Edits to a minibinder against an archaeal DUF211 protein

The target, an archaeal DUF211 domain-containing protein, had this sequence: MVDSNIKRIVLDVLKPHEPELWYLAKELANMPSEVGISGVNITLMEIDARTESIKVTVEGQNLVYDIIKEKMREMNCAIHSIDQVIAGKKIVEEVHVPDLD

The starting design, a 91-residue minibinder, had this sequence: NNNDADSPFVHVITREEIAAMSGDELALEIVKTIERRAAEAGINYFFFVLDVAKLRRRGRTSVLLVGSDYYVIVEFLPDGDLHIRAKRLPQ

A model of the two together, with the target as the first chain:
Amino acid sequence: MVDSNIKRIVLDVLKPHEPELWYLAKELANMPSEVGISGVNITLMEIDARTESIKVTVEGQNLVYDIIKEKMREMNCAIHSIDQVIAGKKIVEEVHVPDLD
Amino acid sequence: NNNDADSPFVHVITREEIAAMSGDELALEIVKTIERRAAEAGINYFFFVLDVAKLRRRGRTSVLLVGSDYYVIVEFLPDGDLHIRAKRLPQ
């Protein structure tokens, strides 16, 4: 069965102070193309003595969540929850050039 | 009720099925279900947004099938079942 057409996943993540946010973003962005990622945004939400709560947004086409989840686990980042999913079909439409109207 | 006459589909995920899933698995199952059932109903849409955080906090969220005349209500019922029910947008 073909996987869902997931374009965005927003994650609530708890991580230790290391790895740093830039390293996590780099590692996610550099995952193999089969995972579907074309963009990563990470926002720091809270810092406490031992951990950081972060919002991780992954965008792309046909995102493969289970692989992203395992990568996060390997970097000691605990996914607390999925907070948002965007799914859709690729539509051959030229919404593209906005009229100046 | 009157909503059933306008409903392209109703899907139930039972509390037993939910208990067998993690929260992230359930979120993805809801997405997959909406995709499948919309396709079966012939509903064409560009994309939809599932607000999983709202569903978790309030037990219910509405999902607009952008580009169509339909939206989907995703709702936990008191018995623990989750219902995924499509409805036509109000005129």

The site centred on a target strand running from Ser81 to Gly88, with helical Tyr65 and Lys69 and loops from both ends of the chain nearby. The binder's second strand paired with the target backbone, its second helix lay against target Tyr65, Ile82 and Val85, and its third helix met target Asp83. All structures and binding effects here are model predictions, and experiments might show something different. Each candidate was made from, and compared with, the parent sequence, meaning the best design up to that point. Edits always name binder positions.

In the E35L+F48V variant, predicted recognition of the target was poorer. On the binder's second helix, Glu35 had hydrogen-bonded to target Ser4 and the Asn5 backbone, whereas leucine offered only nonpolar contact with Ser4 and Ala87. On the pairing strand, Val48 kept phenylalanine's backbone bond and side-chain contact with target Ala87. Either the lost bonds or the smaller side chain could have been responsible.

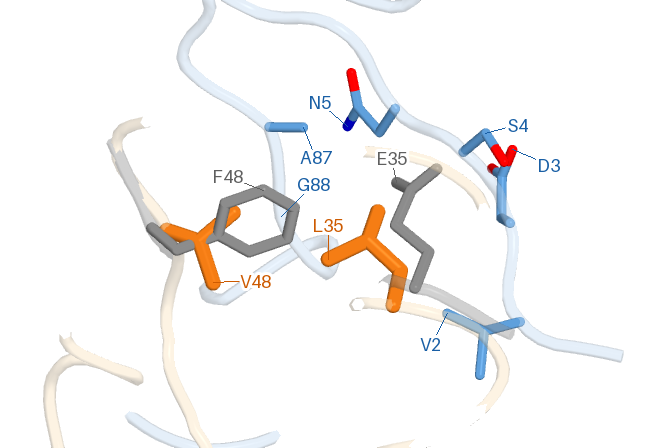
E35L+F48V is shown near target Ser4, Asn5 and Ala87, with old side chains gray, new ones orange and target residues blue. Each close-up shows one of several predicted models, with close polar atoms joined by dashes; the text goes by what most predictions agree on, which may be fewer bonds.

Predicted binding after E35Y+F46M was essentially unchanged. Binder Tyr35 rested against target Asp3 and Ser4 without glutamate's hydrogen bonds. Met46, at the start of the pairing strand, kept the backbone bond to target Lys89 but lost phenylalanine's contact with Ile91. Neither lost interaction appeared essential.

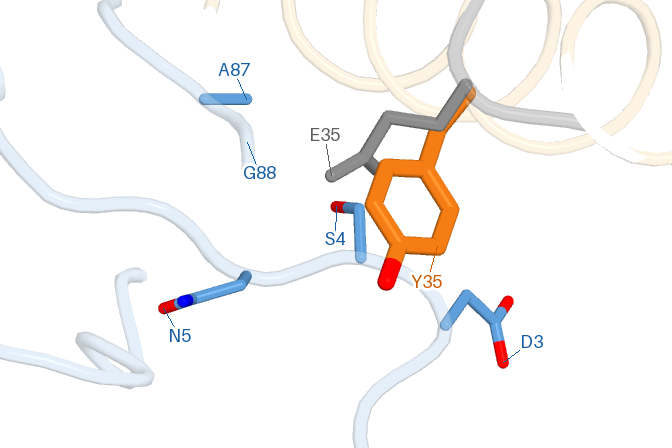
E35Y is shown with target Asp3, Ser4 and Asn5.

Against the target, the F46V+L50V form was predicted to perform on a par with the parent sequence. Binder Val46 only grazed target Gly88 and Lys89, giving up the backbone bond and the Ile91 contact, and neighbouring Phe47 came off target Ile86. Further along the strand, Val50 preserved leucine's backbone bond to target Val85. The pairing seemed to tolerate some fraying at its end.

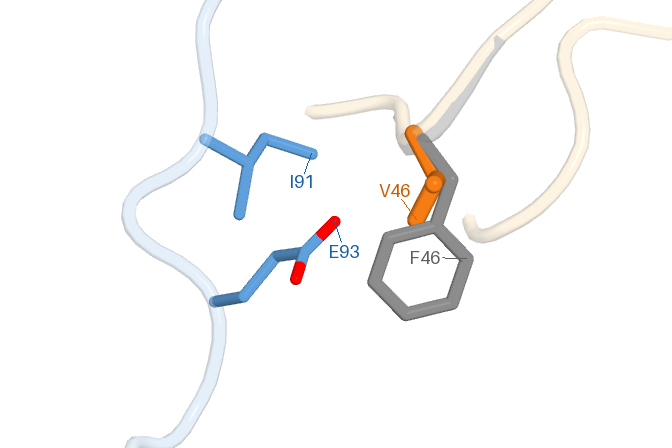
F46V is shown with target Ile91 and Glu93.

F48L+V49W left the design a weaker binder in the prediction. Binder Leu48 retained the contacts with target Ala87. Trp49 covered target Gln84 and Ile86 as valine had and added a hydrogen bond to Gln84, but binder Glu35 lost its bond to the target Asn5 backbone. The added bond evidently did not offset the cost, which could have come from either edit.

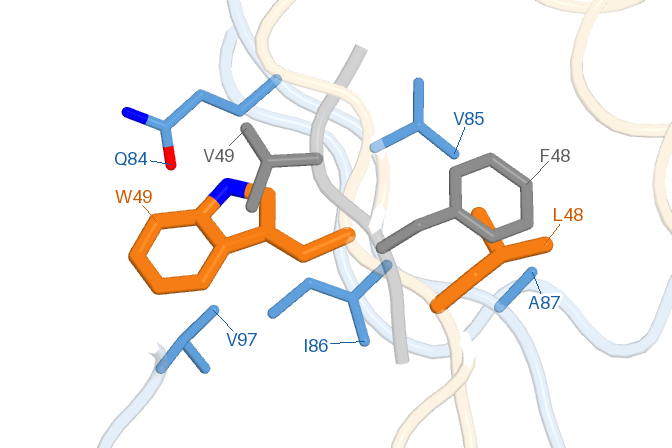
F48L+V49W is shown with target Gln84, Ile86 and Ala87.

L50M probably made no real difference to predicted affinity. Methionine made the same backbone bond to target Val85 as leucine, and binder Glu35 picked up a contact with target Ala87. A bond through the main chain can survive a swap between similar hydrophobic side chains.

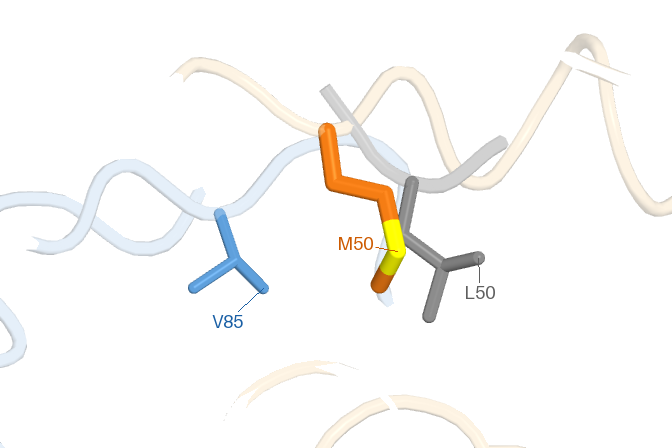
L50M is shown with target Val85.

In the F48T variant, computed recognition of the target was far poorer. Threonine kept the backbone bond to target Ala87 but lost the side-chain contact, and binder Glu35 again let go of target Asn5. This single edit suggested that strand pairing was not enough here, and that a large nonpolar group was needed against the alanine.

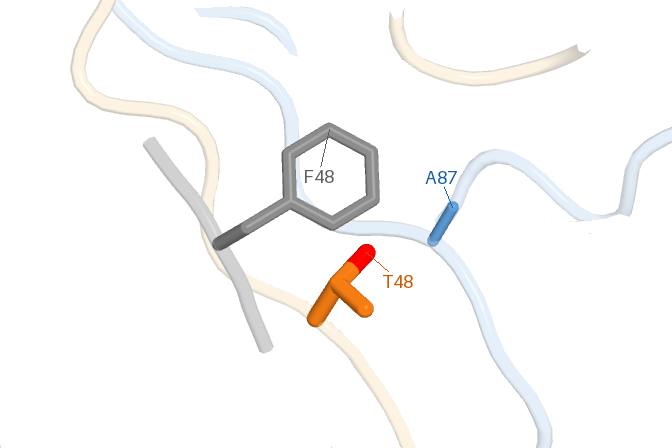
F48T is shown with target Ala87.

Predicted binding after F46D+I73V was improved. Binder Asp46 kept the backbone bond to target Lys89 and gave up the Ile91 contact. Position 73, on the fourth strand, had no lasting target contact with either side chain. Elsewhere, binder Lys54 formed a salt bridge with target Asp99, and binder Tyr71 met target Leu100. An acid near target Lys89 and Lys90 made chemical sense, as did engaging the target's C-terminal tail, but neither edit could be credited alone. Both were carried into the new parent sequence.

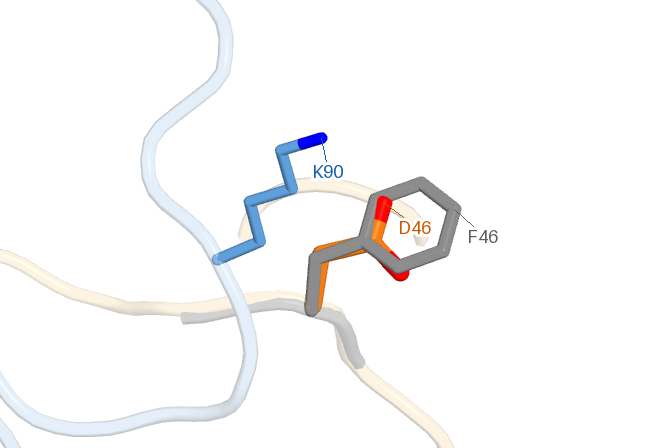
F46D is shown near target Lys90, with the old binder laid onto the new pose.

The L28F form was predicted to perform worse than the parent sequence. On the second helix, leucine had sat against target Tyr65 and Ile82. Phenylalanine also reached Ile6, Ile9 and Val85, but binder Ala27 lost touch with Ile82. The ring may have wedged the helix out of place, so that touching more residues gave a poorer fit.

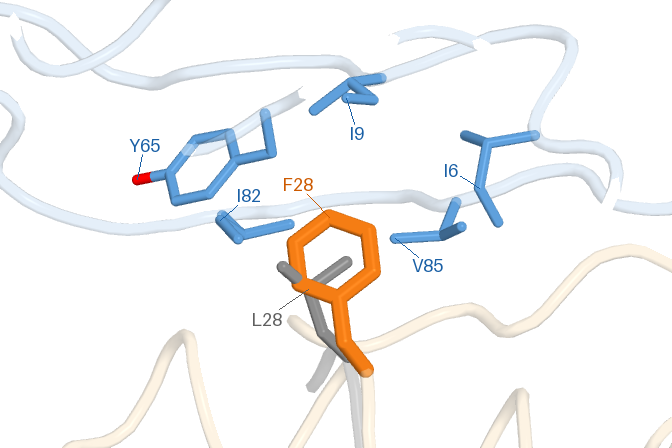
L28F is shown among target Ile6, Ile9, Tyr65, Ile82 and Val85.

D46Y+D51S left a binder predicted to be weaker. Binder Tyr46 kept the backbone bond to target Lys89, and Ser51, at the strand's other end, merely brushed target Asp83, as aspartate had. The contacts did not explain the decline, although removing negative charge near the target's lysines may have contributed.

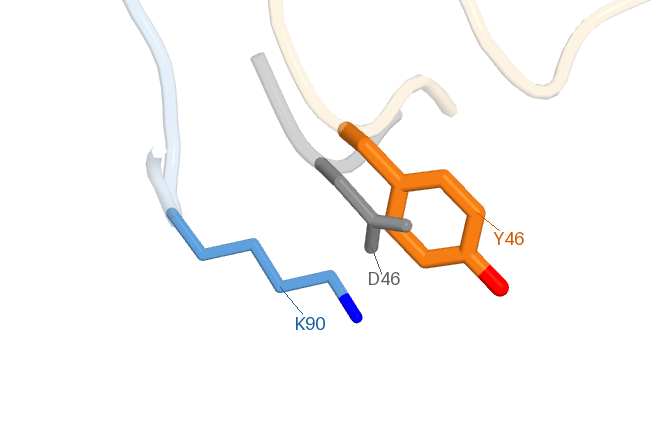
D46Y is shown with target Lys90.

V49R+S62T probably had no real effect on predicted affinity. Binder Arg49 lay on target Gln84 and Ile86 as valine had, presumably using the nonpolar stem of its side chain. On the third strand, Thr62 lost serine's faint contact with target Leu100, while binder Glu35 gained one with target Ala87. Position 49 thus seemed able to accept a long, charged residue.

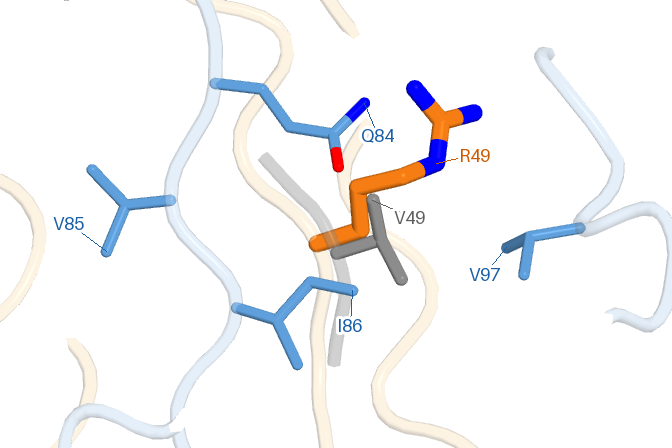
V49R is shown with target Gln84, Ile86 and Val97.

In the L28G+L50W variant, modelled recognition of the target was far poorer. Binder Gly28 lost leucine's hold on target Tyr65 and Ile82, while Trp50 kept the backbone bond to Val85. Binder Val31 and Val52 gained contacts with target Ile6 and Gln84, respectively, but the contact of binder Ala27 with Ile82 and the salt bridge of binder Lys54 disappeared. Glycine could have left a cavity and loosened the helix, and tryptophan could have crowded its neighbours.

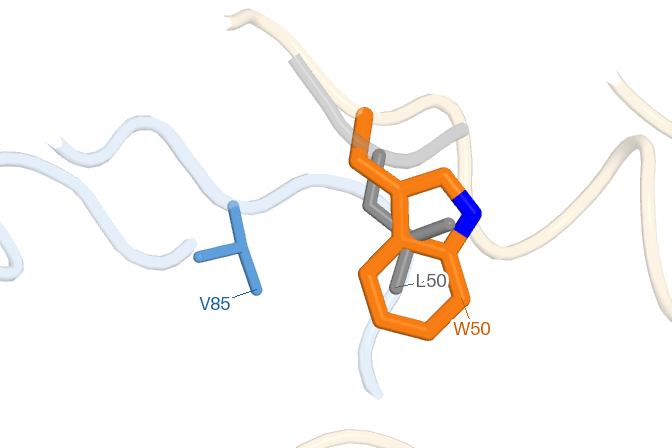
L50W is shown with target Val85.

Computed binding after K32R+V63A was about the same. On the second helix, binder Arg32 just reached target Ser4, where lysine had made no lasting contact. Position 63, on the third strand, stayed clear of the target before and after. Both edits were peripheral to binding, which likely explained the tolerance.

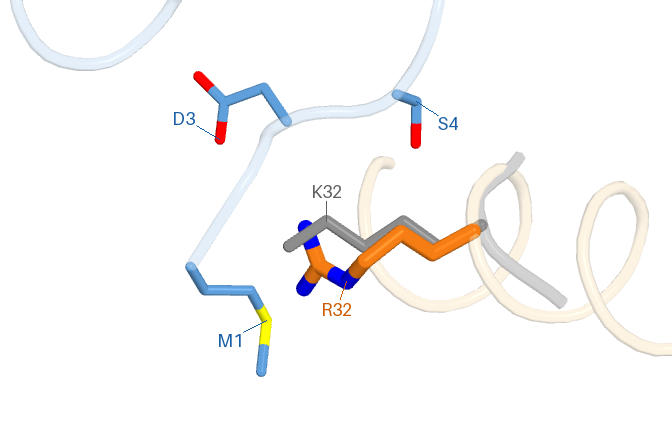
K32R is shown with target Met1, Asp3 and Ser4.

The F48N form was predicted to perform far worse than the parent sequence. Like threonine, asparagine kept only the backbone bond to target Ala87, and binder Glu35 lost its bond to target Asn5. A new contact between binder Val52 and target Gln84 did not compensate. The phenylalanine ring probably both covered Ala87 and supported the surrounding interface, which a small polar group could not do.

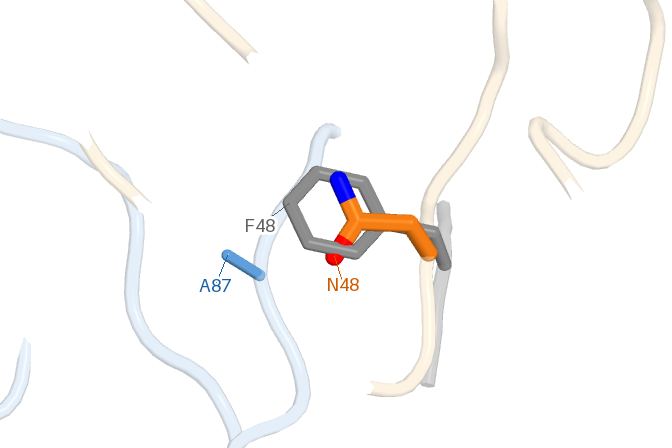
F48N is shown with target Ala87.

P90N left an equally good binder, as predicted. Neither proline nor asparagine, in the binder's C-terminal loop, held a lasting target contact, so there was apparently little to gain or lose.

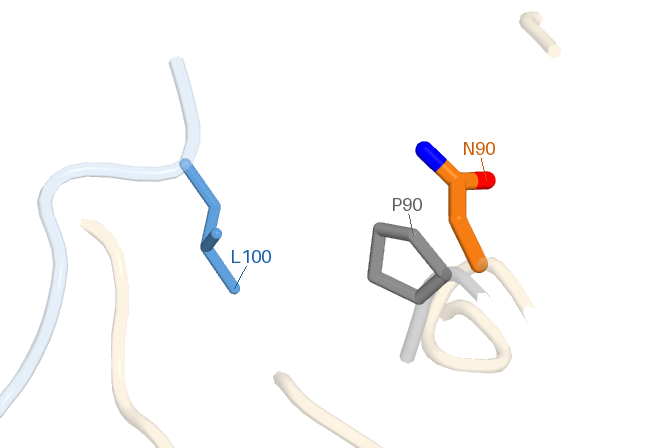
P90N is shown with target Leu100.

Y45D probably brought a loss in predicted affinity. In the loop before the pairing strand, binder Tyr45 had only skimmed target Gly88, and aspartate made no lasting contact. So small a change in contacts did not explain the result. The ring may have helped hold the binder's own loop in shape.

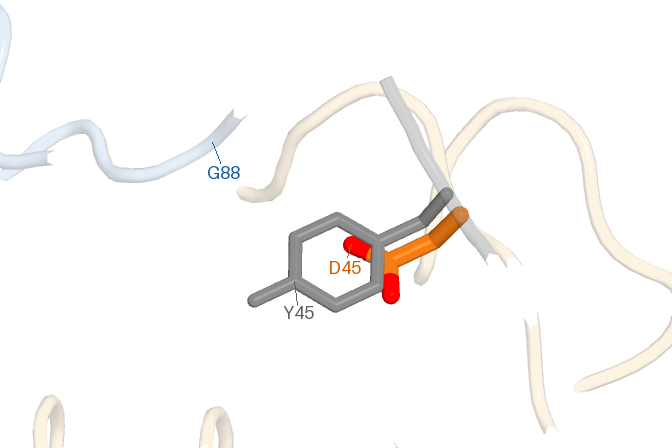
Y45D is shown with target Gly88.

In the D24Y variant, predicted recognition of the target was far poorer. On the second helix, binder Asp24 had made a hydrogen bond to target Tyr65 and a salt bridge with Lys69. Tyrosine still touched Tyr65 and Ile82 and now hydrogen-bonded to Lys69, but the salt bridge and the bond to Tyr65 were gone. A bulky neutral ring seemed a poor substitute for a compact acid serving both partners.

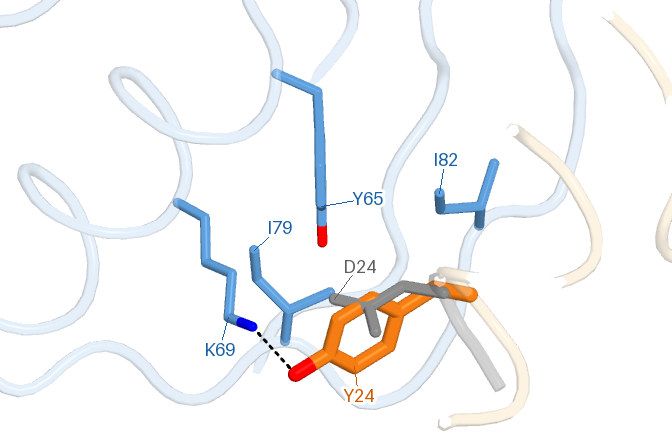
D24Y is shown with target Tyr65, Lys69 and Ile82.

Predicted binding after F47G was improved. In the parent sequence, binder Phe47 had leaned from the pairing strand onto target Lys90, whereas glycine only lightly touched Ala87, Gly88, Lys90 and Val92. Binder Val49 gained contacts with target Val92 and Glu94, suggesting that removing the ring let the target's tail settle closer. The gain came despite binder Asp51 now lying near the similarly charged target Glu94. This edit was carried forward.

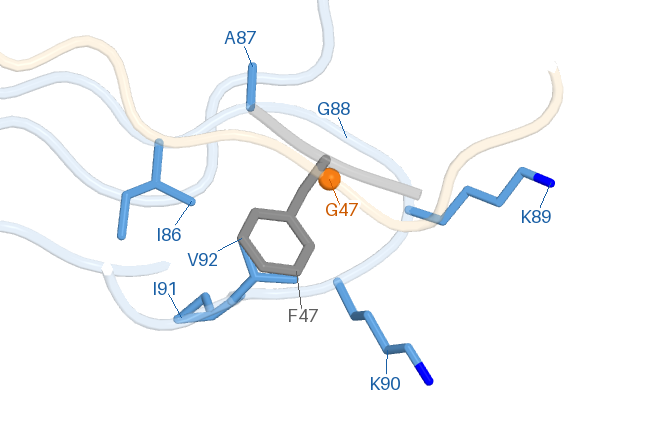
F47G is shown with the target segment from Ile86 to Val92.

The best design overall carried F46D+F47G+I73V and was predicted to bind far better than the starting design. Its sequence was: NNNDADSPFVHVITREEIAAMSGDELALEIVKTIERRAAEAGINYDGFVLDVAKLRRRGRTSVLLVGSDYYVVVEFLPDGDLHIRAKRLPQ

In its confidently modelled interface, the target's tail lay across the binder's sheet. Binder Val66, Leu64, Ser62 and Tyr71 met target Val92, Val95, Val97 and Leu100, respectively, while binder Lys54 and Lys87 formed salt bridges with target Asp99 and Asp101.

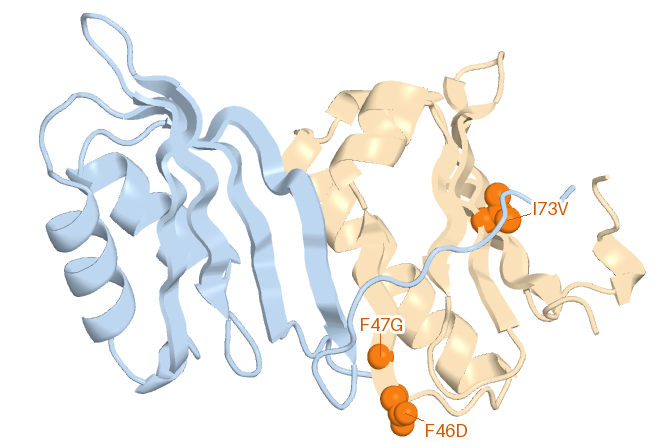
The whole final complex is shown with the target pale blue, the binder pale orange and the side chains that differ from the start as orange spheres.

For this target, the predictions favored a binder strand paired with target Val85 and Ala87, with phenylalanine at binder position 48. On the helix, they favored aspartate at 24 to engage target Tyr65 and Lys69, and leucine at 28 against Tyr65 and Ile82. They also favored glycine at 47, apparently making room for the target's tail, tyrosine over aspartate at 45 and, less certainly, aspartate at 46. Hydrophobic sheet residues and lysines complemented the tail, and binder Val52, Ala53 and Arg56 held the region around target Asp83, though these contacts went largely untested. Binder positions 35, 49 and 50 accepted some substitutions. The clearest things to avoid were small polar residues at 48, a neutral ring in place of the acid at 24, and extra bulk at 28, even when it touched more of the target.